The target was a DUF4397 domain-containing protein from the Terrabacteria group, possibly a single domain of it: MIRKKKPNTMNMEQPEAVQTNRAYVRFVHLSPNAPSVDITLPNGPALFSDVTFEETTEYIEVRPATYTLQVRPARNTNQVVLSVPNVTLEPGKVYTVYAVGLLNEDPALSALYLEDGV

The starting design was a 67-residue minibinder: DEDIAEAISNMSRSERESIARILRKIKRGFEEWVRKYAGNPYGAKQRRRALRIIRILQRIIERLESA

This is the structural model for those sequences.
């Protein structure tokens, strides 16, 4: 009897090894009128730096948790252009956060995240 | 009002067309992803988020093309 494996649905942008007690996240800048941005934790260091329109970052490994993310113009400590609460990253899962919309215009900038590989 | 963004109306026609092409390609990728989730009740939240991204991208493209 041949043991069935789940299909290996590897996205080439996914991290090489996914640990079951870690979460993985990347960011995609889809706001064509916004500057380069940093994505930070409140009062924390940048998780992603200097991300420009149409760029996709590498994945980073984080603790599974619920985060608030802040989007700021790159190297700007005084201005948050978008605050993204309740970003829940679960163990063993891989996510992409998309910033999409227009800065100071309609449709307004927002962020949404999706689990990759499902 | 910090002037950190470029208004769509100030972009050249060539720039708007280039950005619209990029966004249409990205939107098609999300549309394809959504088709994978058709009829999957456990993926409903992710499907709704992807649909919202698609709608936002479509609205941006319309703004770029009508400016």
């Amino acid at each position: 009897m041949i043991r069935k494996k789940k299909p290996n649905t590897m996205n080439m942008e996914q991290p090489e090894a996914v640990q079951t007690n870690r979460a993985y996240v990347r960011f995609v800048h889809l706001s064509p009128n916004a500057p380069s941005v940093d994505i930070t934790l409140p009062n924390g260091p940048a998780l992603f730096s200097d991300v420009t329109f149409e760029e996709t970052t590498e994945y980073i490994e984080v603790r599974p948790a619920t985060y608030t993310l802040q989007v700021r113009p790159a190297r700007n400590t005084n201005q948050v252009v978008l605050s993204v609460p309740n970003v829940t990253l679960e163990p063993g899962k891989v996510y992409t956060v998309y910033a999409v919309g227009l800065l100071n215009e309609d449709p307004a900038l927002s962020a949404l995240y999706l689990e990759d590989g499902v | 009002d910090e002037d950190i963004a470029e208004a769509i109306s100030n972009m050249s026609r060539s720039e708007r067309e280039s950005i619209a092409r990029i966004l249409r390609k990205i939107k098609r990728g999300f549309e394809e992803w959504v088709r994978k989730y058709a009829g999957n009740p456990y993926g409903a939240k992710q499907r709704r988020r992807a649909l919202r991204i698609i709608r936002i991208l479509q609205r941006i493209i319309e703004r770029l093309e009508s400016a």

The site combined strand residues of the target, including Y98, V100, L112 and L114, with loops bearing L30, P32, F53 and the acidic E54, E105, D106 and D116. The binder met it with an N-terminal loop and two helices. All structures, and every verdict on whether binding rose, fell or held, came from computation rather than measurement.

Each candidate was compared with the baseline, the best design up to that point. Swapped residues always belong to the binder, and their contact partners to the target.

The first candidate combined Y37→W and R63→F. Y37, in helix 1, had packed against V118 and hydrogen-bonded to its backbone. R63, in helix 2, had formed a salt bridge with E105 and a hydrogen bond to the D106 backbone. The binder bearing these swaps was predicted to engage the target far less tightly than the baseline. It could not be placed reliably. Phenylalanine can make neither of arginine's polar links, which may have contributed.

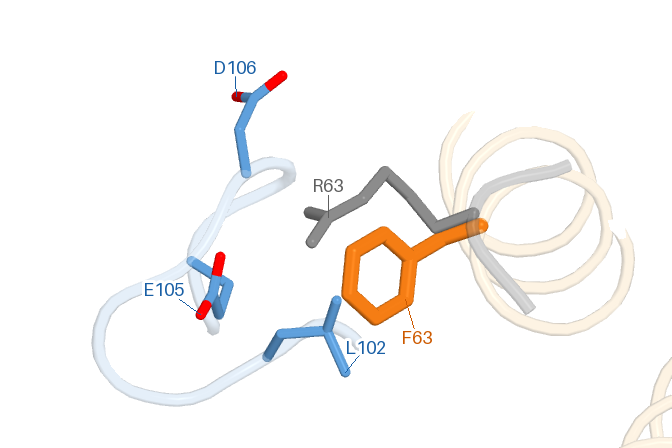
R63→F beside target L102, E105 and D106, with the old side chain gray, the new one orange and target residues blue. Throughout, dashed lines are the polar contacts of just the one model drawn; only those that persist from model to model count as bonds in the text.

Next came I8→V, A50→G and R52→K. Loop residue I8 had rested on L102, with a backbone hydrogen bond to E105. In helix 2, A50 had grazed L114 and R52 had lain against L112. Where these swaps were made, predicted affinity fell steeply. The binder took a different pose, with V8 and G50 lacking stable contacts and K52 pairing with E54. A smaller loop anchor and a helix-loosening glycine were both plausible causes.

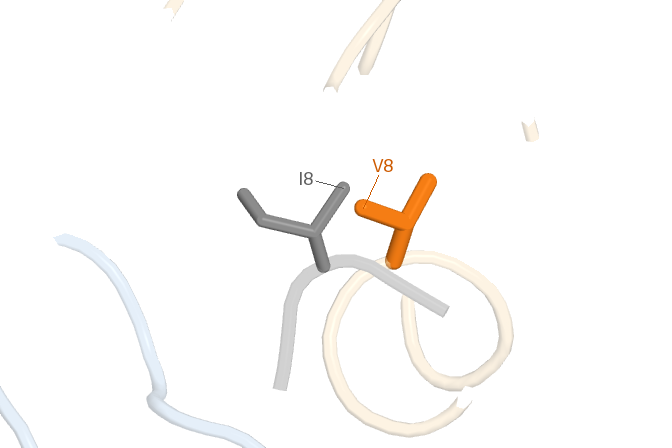
I8→V, with the old binder laid onto the new pose and no target residue near enough to draw.

Another candidate carried E2→I, R59→L and I60→R. E2 had only brushed Q79. In helix 2, R59 had bridged to D106 and touched P107, while I60 had nestled against G101, L102 and P107. With these in place, modelled binding was much weaker. No dependable pose emerged, perhaps because arginine brought a charge into the nonpolar seat of I60.

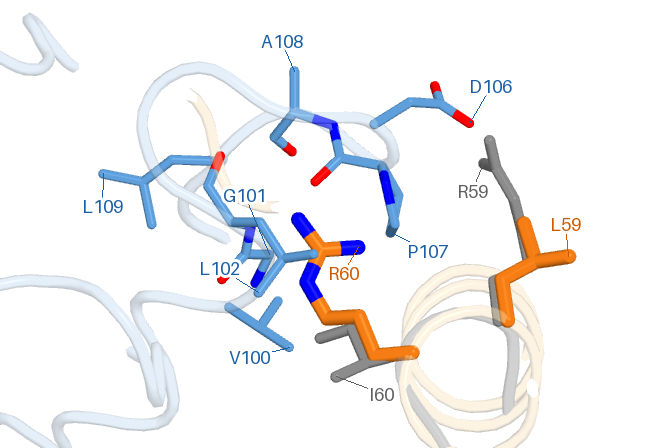
I60→R and R59→L, laid onto the earlier pose, near target V100, G101, L102, D106 and P107.

A5→L, I8→V and R63→L were then combined. A5 had touched L103 from the N-terminal loop, I8 had touched L102, and R63 had paired with E105. Taken together, the swaps appeared to strongly disfavor predicted binding. The pose was again uncertain. Both V8 and the loss of R63 had now recurred in much weaker candidates, casting suspicion on each.

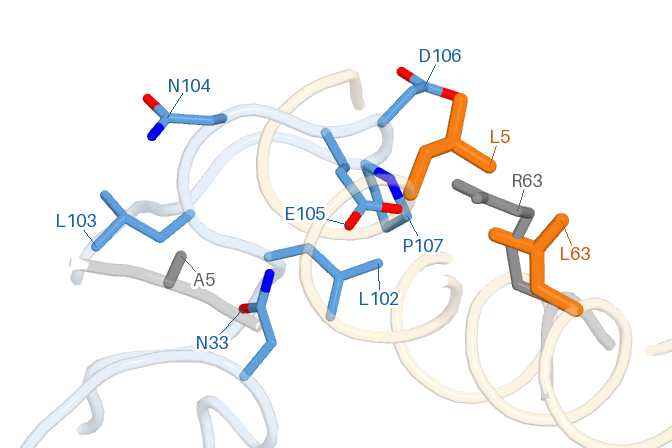
R63→L and A5→L, laid onto the earlier pose, near target N33, L103, E105 and D106.

The pair D1→S and A7→S altered the N-terminal loop, where D1 had made no lasting contact and A7 had just reached E105. Under these swaps, computed affinity went up, and the candidate became the baseline. S1 stayed free, but S7 hydrogen-bonded to E105. A small hydroxyl suits a neighboring carboxylate, although removing the negative charge of D1 may also have helped.

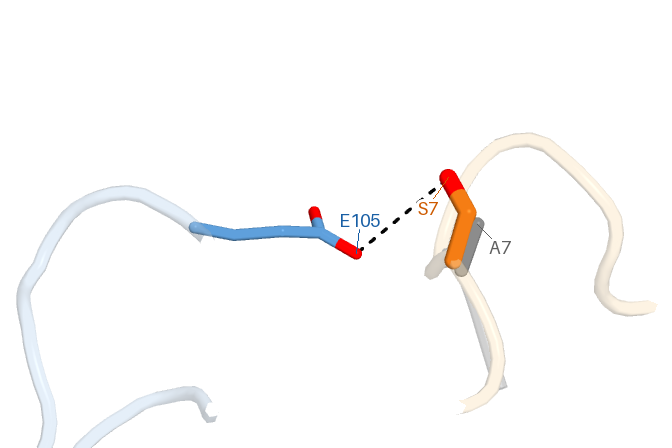
A7→S beside target E105.

A5→G, S7→N and L57→Y followed. A5 had leaned on L103, S7 had bonded to E105, and L57, in helix 2, had packed against V100. This binder was predicted to hold the target far less tightly. G5 made only glancing contacts, and N7 touched E105 without the hydrogen bond. Y57 kept V100 and reached target L30, hydrogen-bonding to its backbone. However, binder I19, F30 and Y37 each lost an interaction, suggesting that the larger ring may have displaced helix 1.

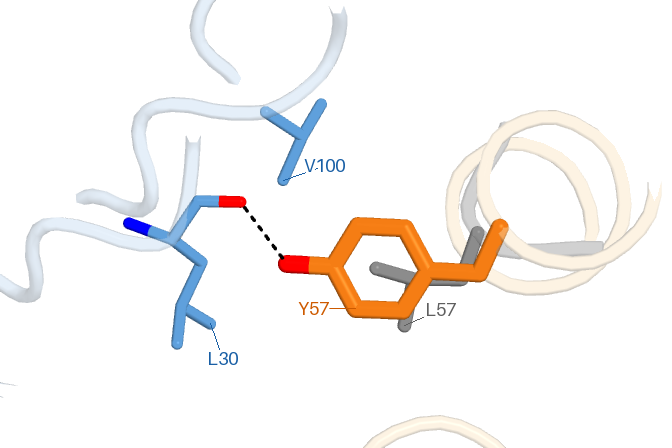
L57→Y beside target L30 and V100.

The next candidate joined I22→T, R49→G and R59→I. I22, in helix 1, had covered F53 and E54. R49, in helix 2, had lain along L112, Y113 and L114, bonding to the Y113 backbone, and R59 had paired with D106. Where these were swapped, predicted affinity was roughly preserved, and the baseline stood. T22 kept only E54, G49 scarcely reached the strand, and I59 kept only P107. The contacts did not explain why so many losses were tolerated.

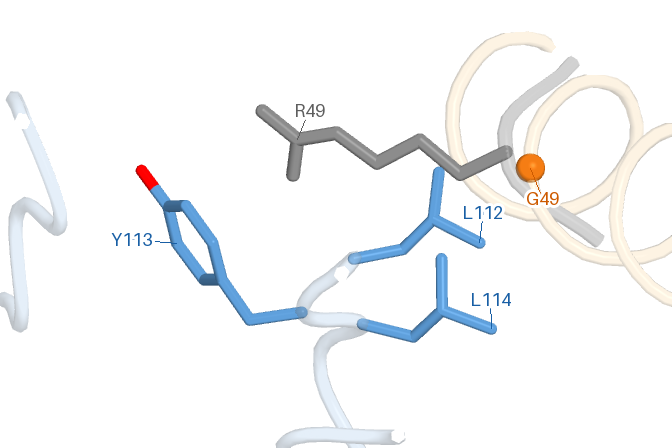
R49→G beside target L112, Y113 and L114.

S7→D, I22→Q and R48→E came next. S7 had bonded to E105, I22 had touched F53 and E54, and R48 had had no regular partner. With these in place, modelled binding was weaker. Q22 retained only E54, E48 stayed free, and D7 sat close to E105. Repulsion between those two carboxylates was a likely cost.

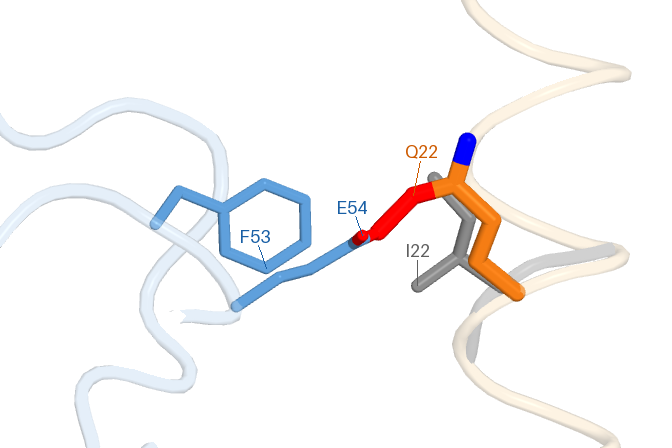
I22→Q beside target F53 and E54.

E6→R, I26→L and I53→L were tried together. E6 had made backbone hydrogen bonds with N33. I26, in helix 1, had packed on target L30, and I53, in helix 2, on Y98 and L112. As a group, the swaps appeared to disfavor binding in the model. The pose changed, bringing L26 to V100 and P107, L53 to target L30 and P32, and R6 near the like-charged target R26. Side-chain shape may have mattered here, since leucine and isoleucine are similarly hydrophobic.

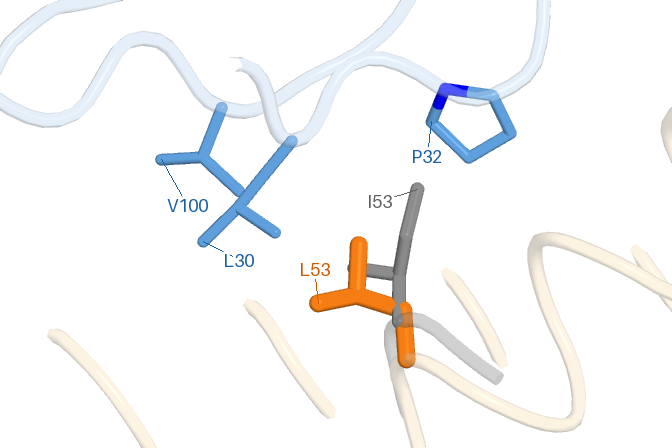
I53→L near target L30, P32 and V100, with the old binder laid onto the new pose.

Another candidate held I8→Y, R49→F and I56→E. I8 had sat on L102, R49 along L112 to L114, and I56, in helix 2, on V100 and P107. Under these swaps, predicted affinity dropped sharply. No trustworthy pose was found. Burying glutamate against nonpolar residues was probably costly, though either new ring could also have interfered.

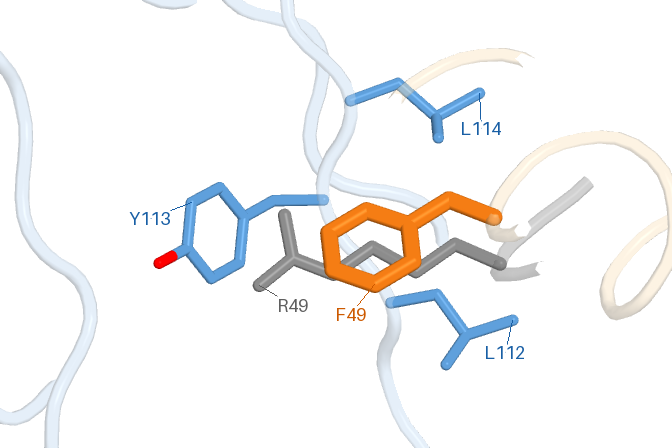
R49→F beside target L112, Y113 and L114.

I4→V, Q46→R and R52→D followed. I4 had touched L103 and R52 had touched L112. Q46, in helix 2, had packed against L114 and E115 and bonded to the E115 backbone. The resulting binder was expected to engage the target much less tightly. V4 moved to P35, and D52 hardly reached L112. R46 kept the backbone bond but traded L114 for V118, while binder F30 lost L114 and Y37 lost its hydrogen bond. Poorer coverage of the two leucines may have been responsible.

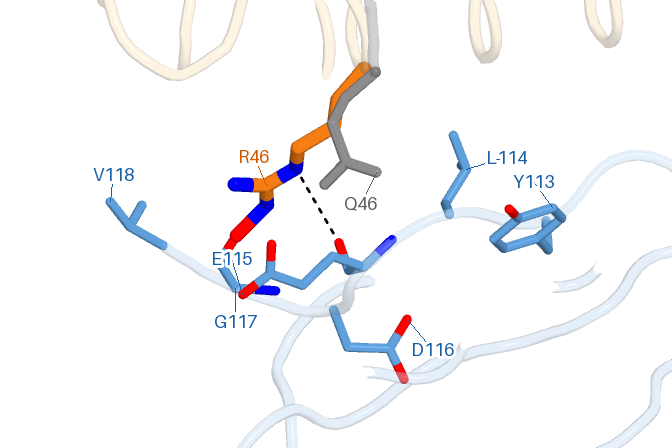
Q46→R beside target L114, E115 and V118.

Then came I4→E, I22→R and R49→K, at positions that had contacted L103, the F53 and E54 pair, and L112 to L114, respectively. Where these swaps were made, computed affinity climbed, giving a new baseline. E4 had no stable partner and binder F30 lost L114, but K49 preserved packing on both leucines and the Y113 backbone bond. R22 formed a salt bridge with E54. That pairing, unavailable to threonine or glutamine, was the likeliest gain, though it was never tested alone.

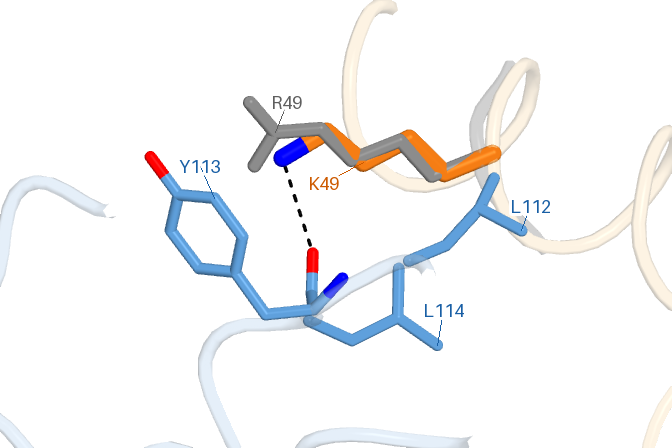
R49→K beside target L112, Y113 and L114.

The pair F30→L and L57→F changed one residue in each helix. F30 had packed against Y98, and L57 against V100. With both in place, predicted binding was far weaker. The new leucine touched M10 instead of Y98, F57 contacted target L30 and V100, and binder K49 lost L112. The loss of aromatic packing on Y98 may have hurt, as may crowding at position 57, where both rings tried had accompanied large declines.

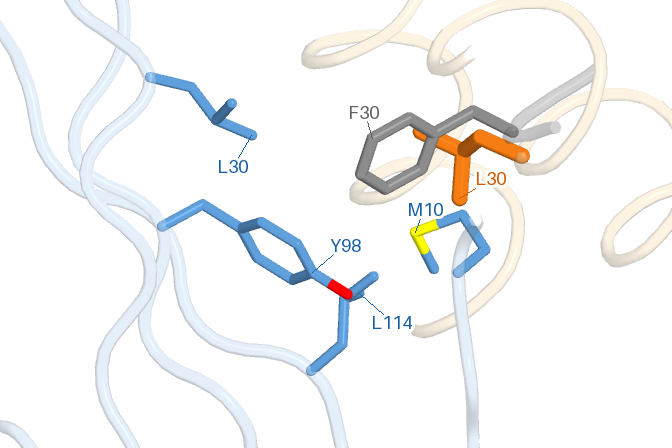
F30→L near target M10, L30, Y98 and L114.

W33→R, G43→L and R59→V were combined next. Neither W33, in helix 1, nor G43, in the loop between the helices, had had a steady partner. R59 had contacted D106 and P107. Together, the swaps appeared to favor predicted binding, and this candidate became the baseline. R33 hydrogen-bonded to Y98 and formed a salt bridge with D116, L43 packed on V118, and binder F30 regained L114. V59 kept P107 alone. The added contacts presumably outweighed the lost D106 bridge and some lost packing by binder Q46 and L57.

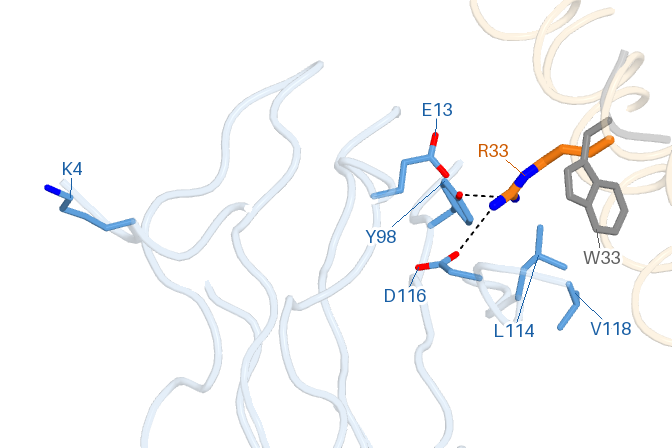
W33→R near target Y98, L114, D116 and V118.

A further candidate carried I8→F, R33→V and Q46→L. I8 had rested on L102, R33 had linked Y98 and D116, and Q46 had bonded to the E115 backbone. Under these swaps, modelled affinity went down steeply. The binder had no reliable placement. Valine and leucine could not supply those polar links, and the ring at position 8 may have fitted poorly.

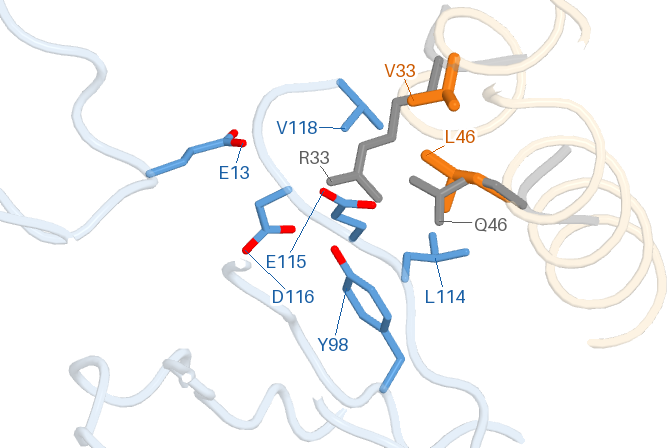
Q46→L and R33→V, laid onto the earlier pose, near target Y98, L114, E115 and D116.

K36→R and R52→Q were also paired. K36, in helix 1, had skimmed V118, and R52 had packed against L112. The binder bearing them was predicted to engage the target about as tightly as the baseline, which was retained. R36 made no lasting contact, while Q52 still lay on L112. Maintaining that packing seemed to matter more than charge at position 52.

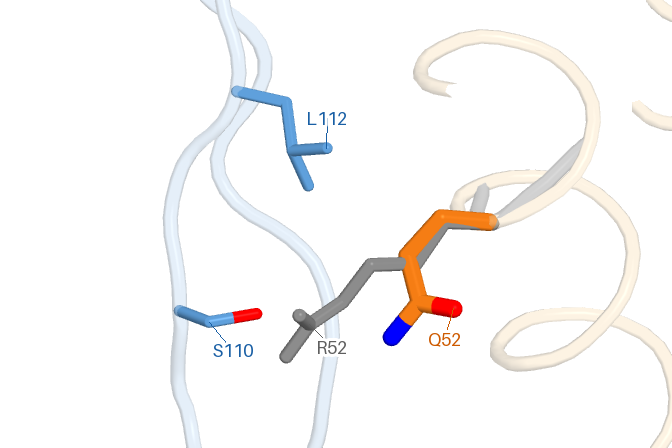
R52→Q beside target S110 and L112.

The best design therefore carried D1→S, I4→E, A7→S, I22→R, W33→R, G43→L, R49→K and R59→V. It had a confidently modelled interface and was predicted to bind far better than the start: SEDEAESISNMSRSERESIARRLRKIKRGFEERVRKYAGNPYLAKQRRKALRIIRILQVIIERLESA

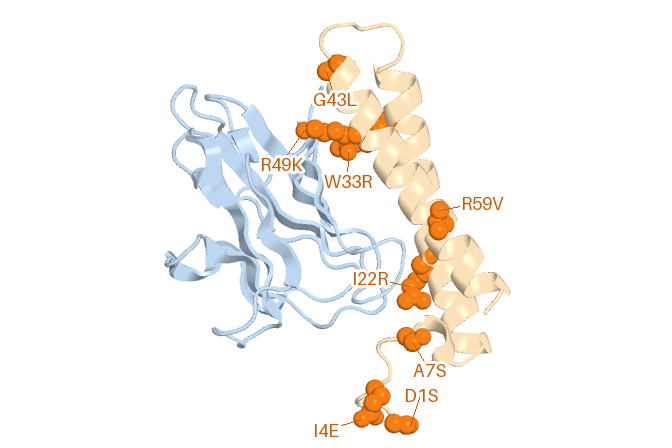
The whole final complex, with the target pale blue, the binder pale orange and side chains that differ from the start as orange spheres.

Because swaps came in groups, the lessons for single positions remain inferences. The predictions favored a closely fitted hydrophobic center, with binder I26, F30, I53, I56 and I60 covering target L30, Y98, V100, L102, P107, L112 and L114. They also favored isoleucine at binder position 8, where every replacement accompanied a large predicted loss.

Around that center, the favored designs offered polar partners to the target's acids and exposed backbone. Binder R22, R33 and R63 paired with E54, D116 and E105, while Q46 and K49 bonded to the backbone of E115 and Y113. Leucine at binder position 43 covered V118. Serine at 7 was also carried forward, although its bond to E105 was not evident in the final model, and position 59 did not need its salt bridge.

The predictions argued against charges at binder positions 56 and 60, aromatic rings at 57, aspartate at 7 or 52, and nonpolar replacements for Q46 or R63.